# Designing a minibinder against glucose-inhibited division protein B

The target was glucose-inhibited division protein B, a ribosomal RNA methyltransferase, from an unclassified Veillonella; the sequence may represent a single domain. The site comprised its N-terminal strand, a second strand segment and the surrounding helices, loops and sheet face.

Target sequence: MGLHKVTTLHGRAEDISHDSAHREAYDLVTSRAVARLPVLLEWALPYVKQNGYMVALKGAAYEEEMAEASKALKILKGSIEQVKPVQLPTLDDKRAIIYIKKTGVTPKLYPRKPKDIKTKPLV

The starting binder had 68 residues, with a helix, two strands and a second helix facing the target.

Starting sequence: MTKEEALEKEIRYVKENGDAGRPVLFALKVGKRRVKFIADSDTDDEIFEFMFEKALEKVEELEEEEKQ

Predicted complex (target, then binder):
Amino acid sequence: MGLHKVTTLHGRAEDISHDSAHREAYDLVTSRAVARLPVLLEWALPYVKQNGYMVALKGAAYEEEMAEASKALKILKGSIEQVKPVQLPTLDDKRAIIYIKKTGVTPKLYPRKPKDIKTKPLV
Amino acid sequence: MTKEEALEKEIRYVKENGDAGRPVLFALKVGKRRVKFIADSDTDDEIFEFMFEKALEKVEELEEEEKQ
């Protein structure tokens, strides 16, 4: 499978998801940012179509982060469907790929303003 | 340009414009599926390529489910 057409929209994750052209418009959202899972969920889930997926790579604390994410998943309308432990060739720490299914419509409040997301994570 | 050159261009964009801990994004169309990547400048190239491969695998899964 290859890329047919690359169209780009560059910008901050929090800002673009309030645009109806992008909100809940993606079949799949992948994320690898250095943030705890509740923050990643707030950035990513507003882009995901209902029944679409978010894919996140997490490090050694991934089980702890999953436990922290219960409130965020409920609020943002996602459900962890699969967790796959993985090993990257050049990295020797424990990692996992987490697949999150979008189970409903994310309320319009989310994502909140950047400061609120970072300082008051949905935990 | 090749598909891999297009991806490398987007990876370069993320590395040049993303602040550490504050992600930027780009989007791709793979077949009929729209895929969005959220990343920051601290994302290791190997990790980014790994996540891209996993996204393509998931898209293939979804397309196979639709062929029923």

All structures and outcomes here came from computation, not from measured binding. Each candidate was built from, and compared with, the baseline, the best design up to that point. Mutations always refer to the binder.

## The strands and their flanking helices

The first candidate, Tyr13→His with Lys36→Leu, was predicted to be advantageous and became the baseline. In the second strand, Leu36 kept lysine's packing against target Tyr26, Val29 and Tyr47, plausibly suiting that hydrophobic patch better without a charge. His13, in the first helix, lost tyrosine's contact with target His10, and the binder's first strand formed new backbone bonds to target Thr7 and Leu9 while losing one to Gly11. Either mutation could have been responsible.

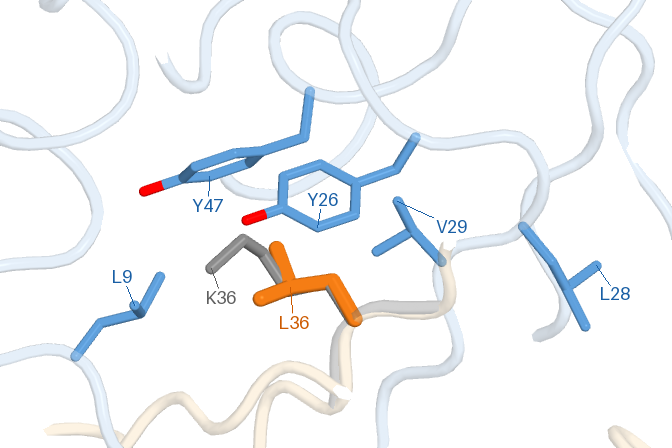
Lys36→Leu near target Tyr26, Val29 and Tyr47, with the old side chain gray, the new one orange and target residues blue. Each close-up shows one of several predicted models, with close polar atoms joined by dashes; some don't hold up in repeat predictions, and the text doesn't count them.

Combining Leu36→Met, Glu46→Gln and Phe52→Gly was predicted to be harmless, leaving the baseline in place. Met36 reproduced leucine's contacts. In the second helix, Gln46 still hydrogen-bonded to target Thr90, while Gly52 gave up packing on target Leu3 at no evident net cost.

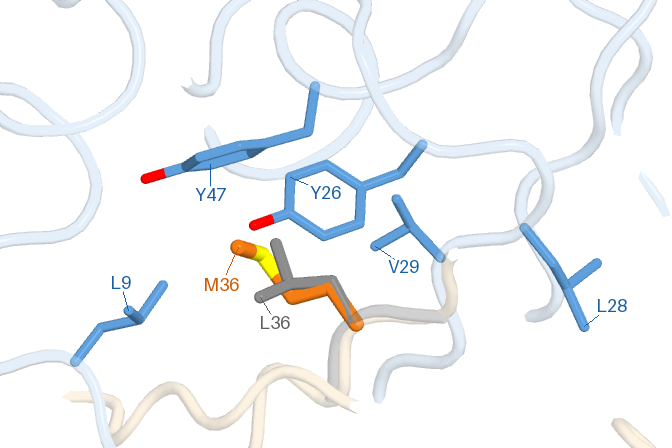
Leu36→Met beside target Tyr26, Val29 and Tyr47.

Leu28→Ala and Lys29→Arg, neighbours in the first strand, were predicted to be tolerated, without gain. Ala28 still touched target Val6 but no longer reached Leu3. Arg29 kept the backbone bond to target His4 and added packing against it, perhaps compensating.

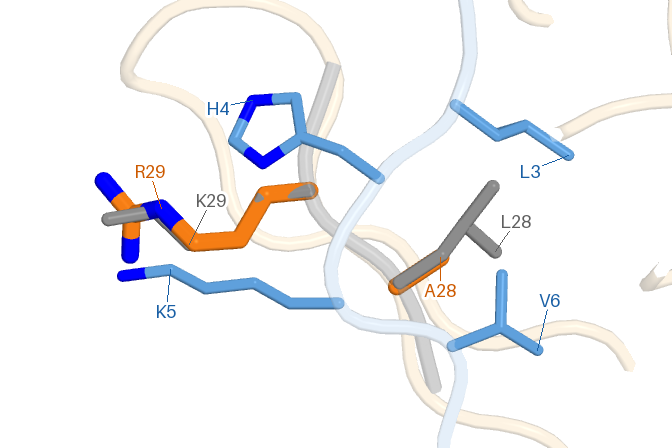
Leu28→Ala and Lys29→Arg with target Leu3, His4, Lys5 and Val6.

Arg33→Glu, Val35→Thr and Phe37→Met, all in the second strand, were predicted to be severely damaging. Glu33 replaced a salt bridge to target Asp27 with two neighbouring negative charges, the likeliest culprit. However, Thr35 also put a polar group against target Leu28, and Met37 largely lost contact with target Thr30.

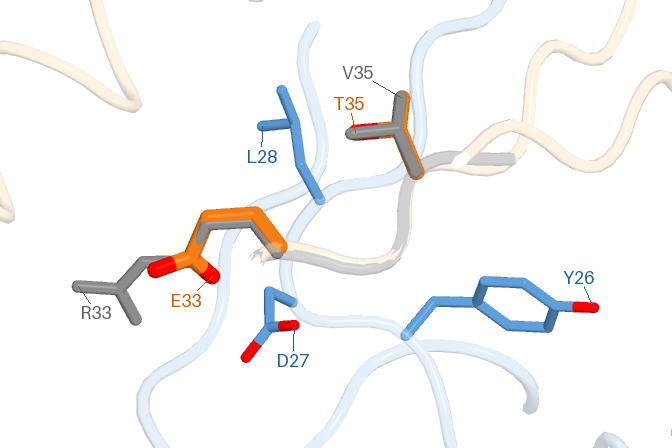
Arg33→Glu and Val35→Thr near target Tyr26, Asp27 and Leu28.

For Ala27→Met with Arg34→Asn, the prediction was neutral. Met27 added packing on target Thr7 and Leu9. Asn34 lost the hydrogen bond to target Tyr26 but retained backbone pairing with Asp27 and Leu28, suggesting that arginine's long side chain was dispensable.

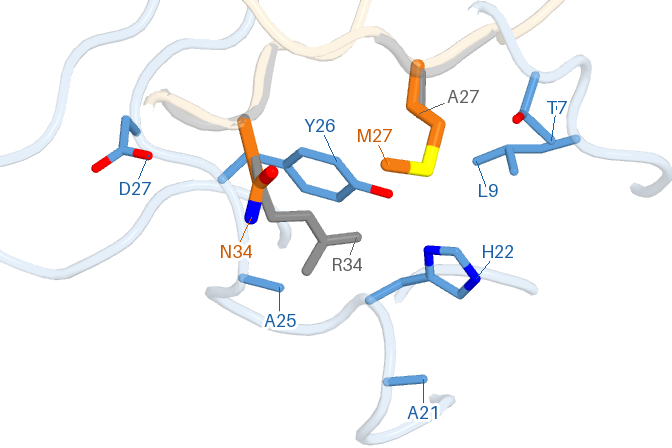
Arg34→Asn and Ala27→Met among target Thr7, Leu9, Tyr26 and Asp27.

The pair Val35→Tyr and Met51→Ile was predicted to be harmful. Tyr35 packed on target Leu28, as valine had, with no new partner for its ring. In the second helix, Ile51 kept target Leu57 and gained Arg32 but lost Val55, Ala56 and Ile97. Either the bulkier ring or the branched side chain may have fitted poorly.

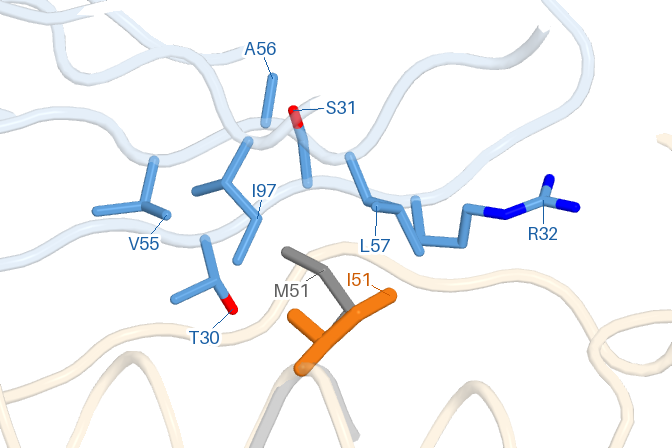
Met51→Ile with target Arg32, Val55, Ala56, Leu57 and Ile97.

## The first strand and the sheet face

Leu28→Tyr together with Lys54→Val was predicted to be helpful, and both were carried forward. Tyr28 lay along target Leu3, His4 and Lys5, whereas leucine had touched Leu3 and Val6. Val54 packed on target Ile97, which lysine had only grazed, a sensible hydrophobic match. Binder Met1 also gained a backbone bond to target Leu3, and binder Glu10 a salt bridge to target Lys5, so the benefit may have been partly indirect.

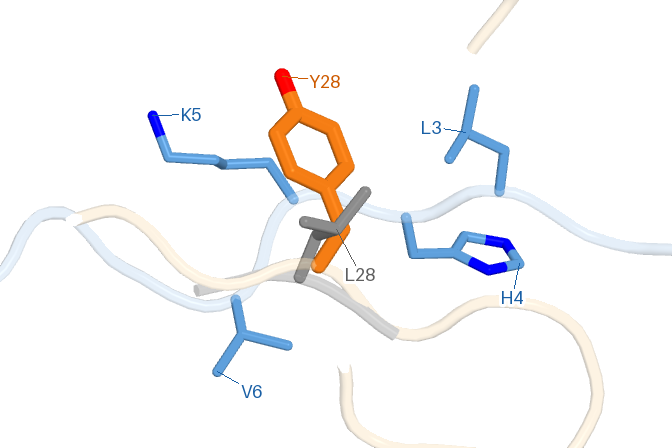
Leu28→Tyr alongside target Leu3, His4, Lys5 and Val6.

Arg34→Pro, Phe50→Leu and Val59→Ile were predicted to be advantageous, giving a new baseline. Pro34 kept its packing on target Tyr26 and a backbone bond to Asp27, but lost those to Ala25 and Leu28. Leu50 retained target Leu57 and Ile97 while releasing Val86 and Leu88. Ile59 reached target Leu28 as well as Met1, and binder Asp40 gained a salt bridge and backbone bond to target Arg32. These additions may have outweighed the losses, though no mutation was isolated.

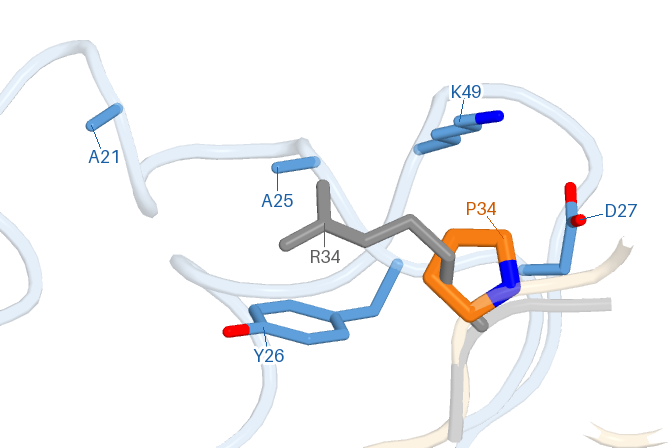
Arg34→Pro near target Ala25, Tyr26 and Asp27.

Ala39→Val with Met51→Ala was predicted to be tolerated but was not kept. Position 39, in the second strand, only brushed target Arg32 with either side chain. Ala51 surrendered most of methionine's packing on target Thr30, Ser31, Arg32 and Leu57, which made lost packing alone a doubtful explanation for the earlier Ile51 result.

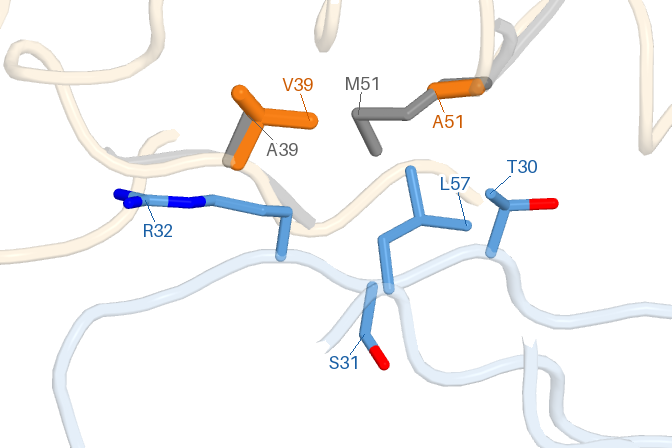
Met51→Ala and Ala39→Val with target Thr30, Ser31, Arg32 and Leu57.

## Around the target's N-terminus

Val24→Lys and Gly31→Leu were predicted to be very harmful. Position 24, in the first strand, had no stable target contact before or after. Gly31, in the turn between the strands, had made a backbone bond to target Gly2, which leucine lost, possibly because the turn needed glycine's flexibility. The binder's N-terminal anchors, its Met1 bond to target Leu3 and its Glu10 salt bridge to target Lys5, also disappeared.

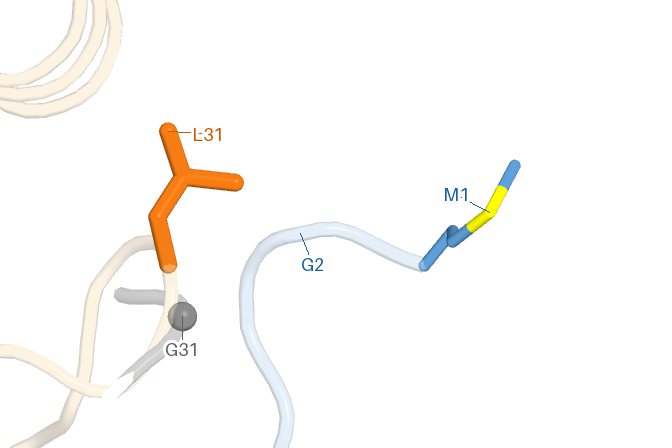
Gly31→Leu beside target Met1 and Gly2.

The combination of Tyr28→Thr, Met51→Ala and Ala55→Ser was predicted to be strongly damaging. Thr28 hydrogen-bonded to the backbone of target His4 and packed on Leu3 and Val6, but lost the ring's packing on His4 and Lys5. In the second helix, Ser55 turned a glancing contact with target Thr30 into a hydrogen bond, yet both anchors were lost. Ala51 again made little contact but had been tolerated before, so suspicion fell on the other two.

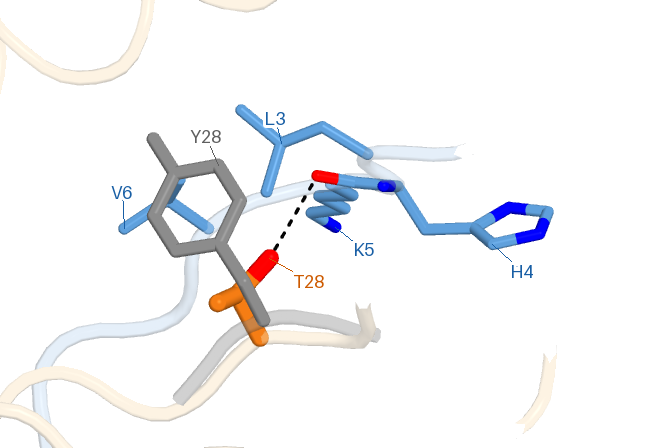
Tyr28→Thr with target Leu3, His4, Lys5 and Val6.

With Lys29→Gln and Leu56→Tyr, the predicted effect was neutral. Gln29 preserved the backbone bond to target His4 but stopped packing on Val6. Tyr56 reached from the second helix to target Met1 and Leu3, where leucine had made no lasting contact, without a net benefit.

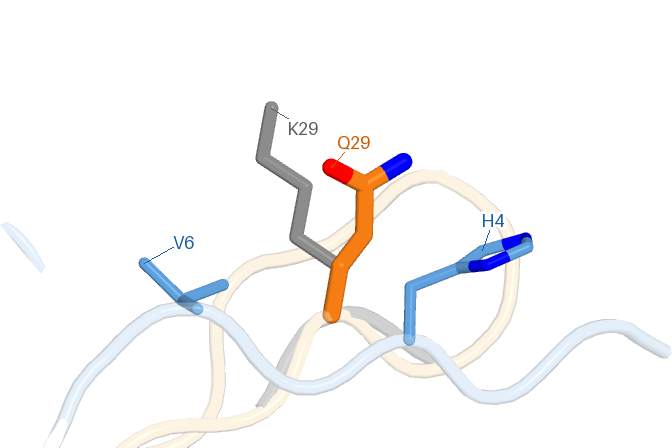
Lys29→Gln near target His4 and Val6.

## Where the binder's helices met its strands

Pairing Val24→Lys with Ala55→Ser was predicted to be highly damaging. Lys24 again stayed clear of the target, and Ser55, like alanine, only skimmed target Leu28 and Thr30. Their contacts did not explain the result. Both anchors vanished, so these more polar residues may have disturbed the binder's own packing.

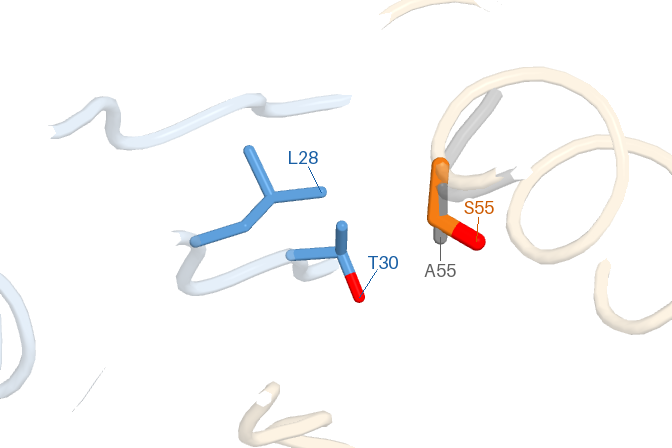
Ala55→Ser beside target Leu28 and Thr30.

His13→Tyr, Leu36→Pro and Glu49→Arg were predicted to be severely harmful. Pro36 lost packing on target Leu9 and Tyr47 and the backbone bond to target Leu28, consistent with proline lacking an amide hydrogen. That seemed the likeliest cause, although both anchors also went. Tyr13 added contact with target His10, and position 49, in the second helix, remained out of contact.

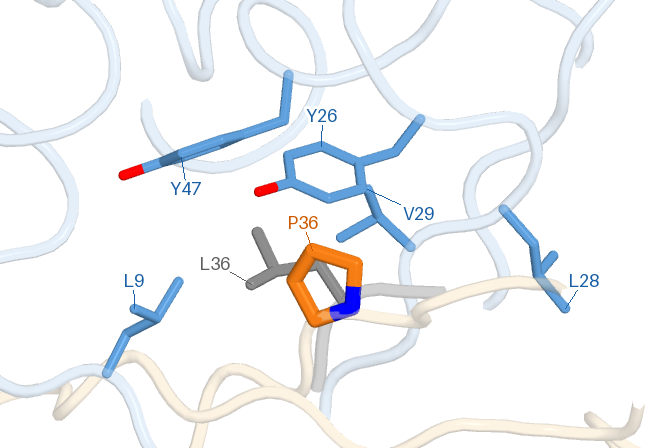
Leu36→Pro among target Leu9, Tyr26, Leu28, Val29 and Tyr47.

Ala6→Pro with Ala55→Leu was predicted to be very damaging. Where the alanines had made only marginal contacts, Pro6 packed on target Val6 and Leu55 on target Thr30, but both anchors were missing. Proline may have distorted the first helix, or leucine may have crowded a tight space.

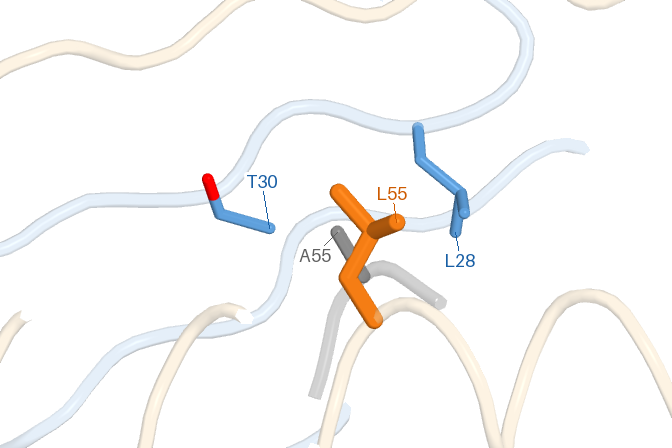
Ala55→Leu against target Leu28 and Thr30.

For Phe26→Ala and Phe52→Met, the prediction was strongly harmful. Phe26, in the first strand, had only grazed target Lys5 and Thr7 through Leu9, and alanine touched less still. Met52 loosened the contact with target Leu3, and both anchors were lost. Since glycine at 52 had been tolerated on an earlier baseline, Phe26 was the stronger suspect, perhaps as a support for the binder's fold.

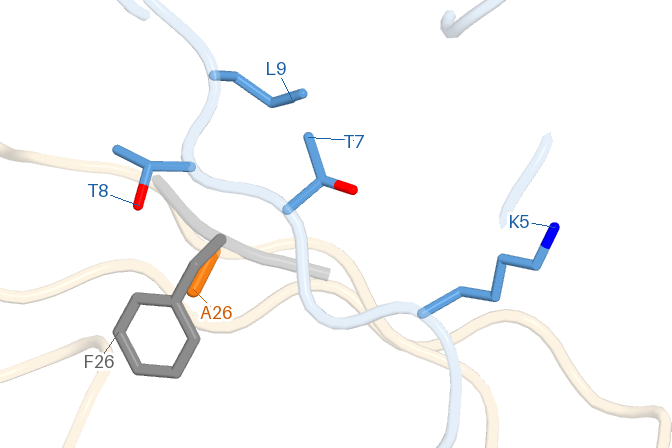
Phe26→Ala near target Lys5, Thr7, Thr8 and Leu9.

## Strand pairing and the neighbouring hydrophobic patches

Lys29→Arg with Ile59→Gln was predicted to be harmful. Arg29 kept its backbone bond and traded packing on target Val6 for His4. Gln59 still touched target Met1 but lost Leu28. Arg29 had been tolerated earlier, pointing tentatively to the polar glutamine as a poor match for these hydrophobic partners.

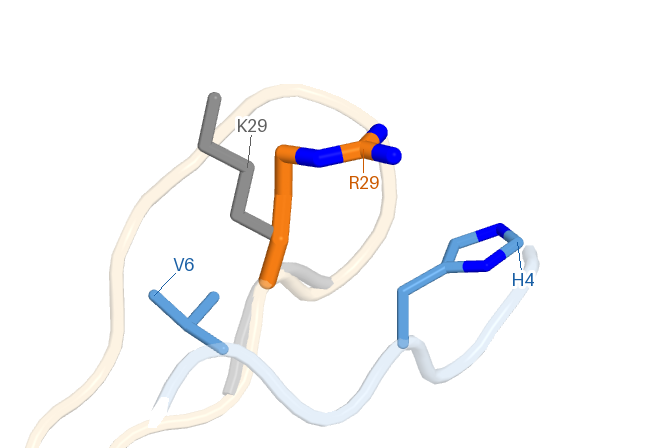
Lys29→Arg with target His4 and Val6.

Ala27→Glu, Leu36→Ala and Ile59→Leu were together predicted to be severely damaging. Glu27 gained hydrogen bonds to target Thr7 and Tyr26 but lost the backbone bond to Val6, and brought a charge against Leu9. Ala36 kept its backbone pairing but no longer reached target Leu9, Val29 or Tyr47, probably leaving that patch underfilled. Leu59 held target Leu28 but lost Met1. All three could have contributed.

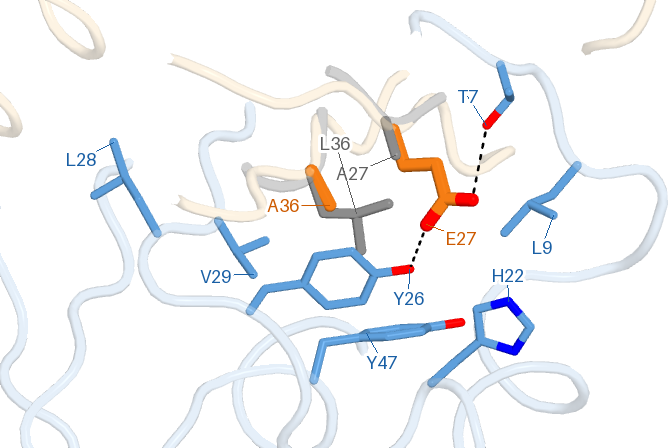
Ala27→Glu and Leu36→Ala among target Thr7, Leu9, Tyr26, Val29 and Tyr47.

## What the target favored

The best design was the baseline established by Arg34→Pro, Phe50→Leu and Val59→Ile, which also carried His13, Tyr28, Leu36 and Val54. Its interface was confidently modelled and predicted to be far better than the starting one.

Final sequence: MTKEEALEKEIRHVKENGDAGRPVLFAYKVGKRPVLFIADSDTDDEIFELMFEVALEKIEELEEEEKQ

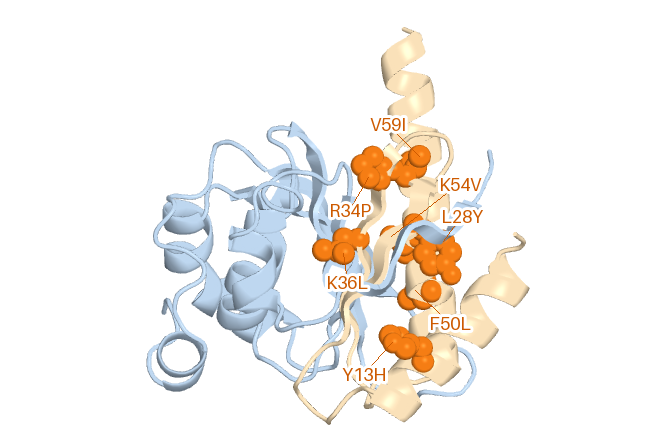
The final complex, with the target pale blue, the binder pale orange and side chains that differ from the start as orange spheres.

The predictions favored a binder that paired backbones with two target segments, Gly2 to Leu9 and Asp27 to Arg32. Because mutations came in groups, individual preferences remained inferences. Binder position 36 suited leucine or methionine against target Tyr26, Val29 and Tyr47, and position 28 suited tyrosine along the target's N-terminal strand. Aliphatic residues at binder positions 50, 54 and 59 covered target Leu57, Ile97, Leu28 and Met1. Binder Arg33, Glu10 and Asp40 supplied opposite charges to target Asp27, Lys5 and Arg32, respectively.

The predictions also favored keeping binder Val24, Phe26, Gly31 and Ala55, despite their sparse side-chain contacts, while positions 29 and 34 were more permissive. They argued against an acid facing target Asp27, proline or alanine at binder position 36, a polar residue at 59, and changes that dislodged the binder from the target's N-terminal strand.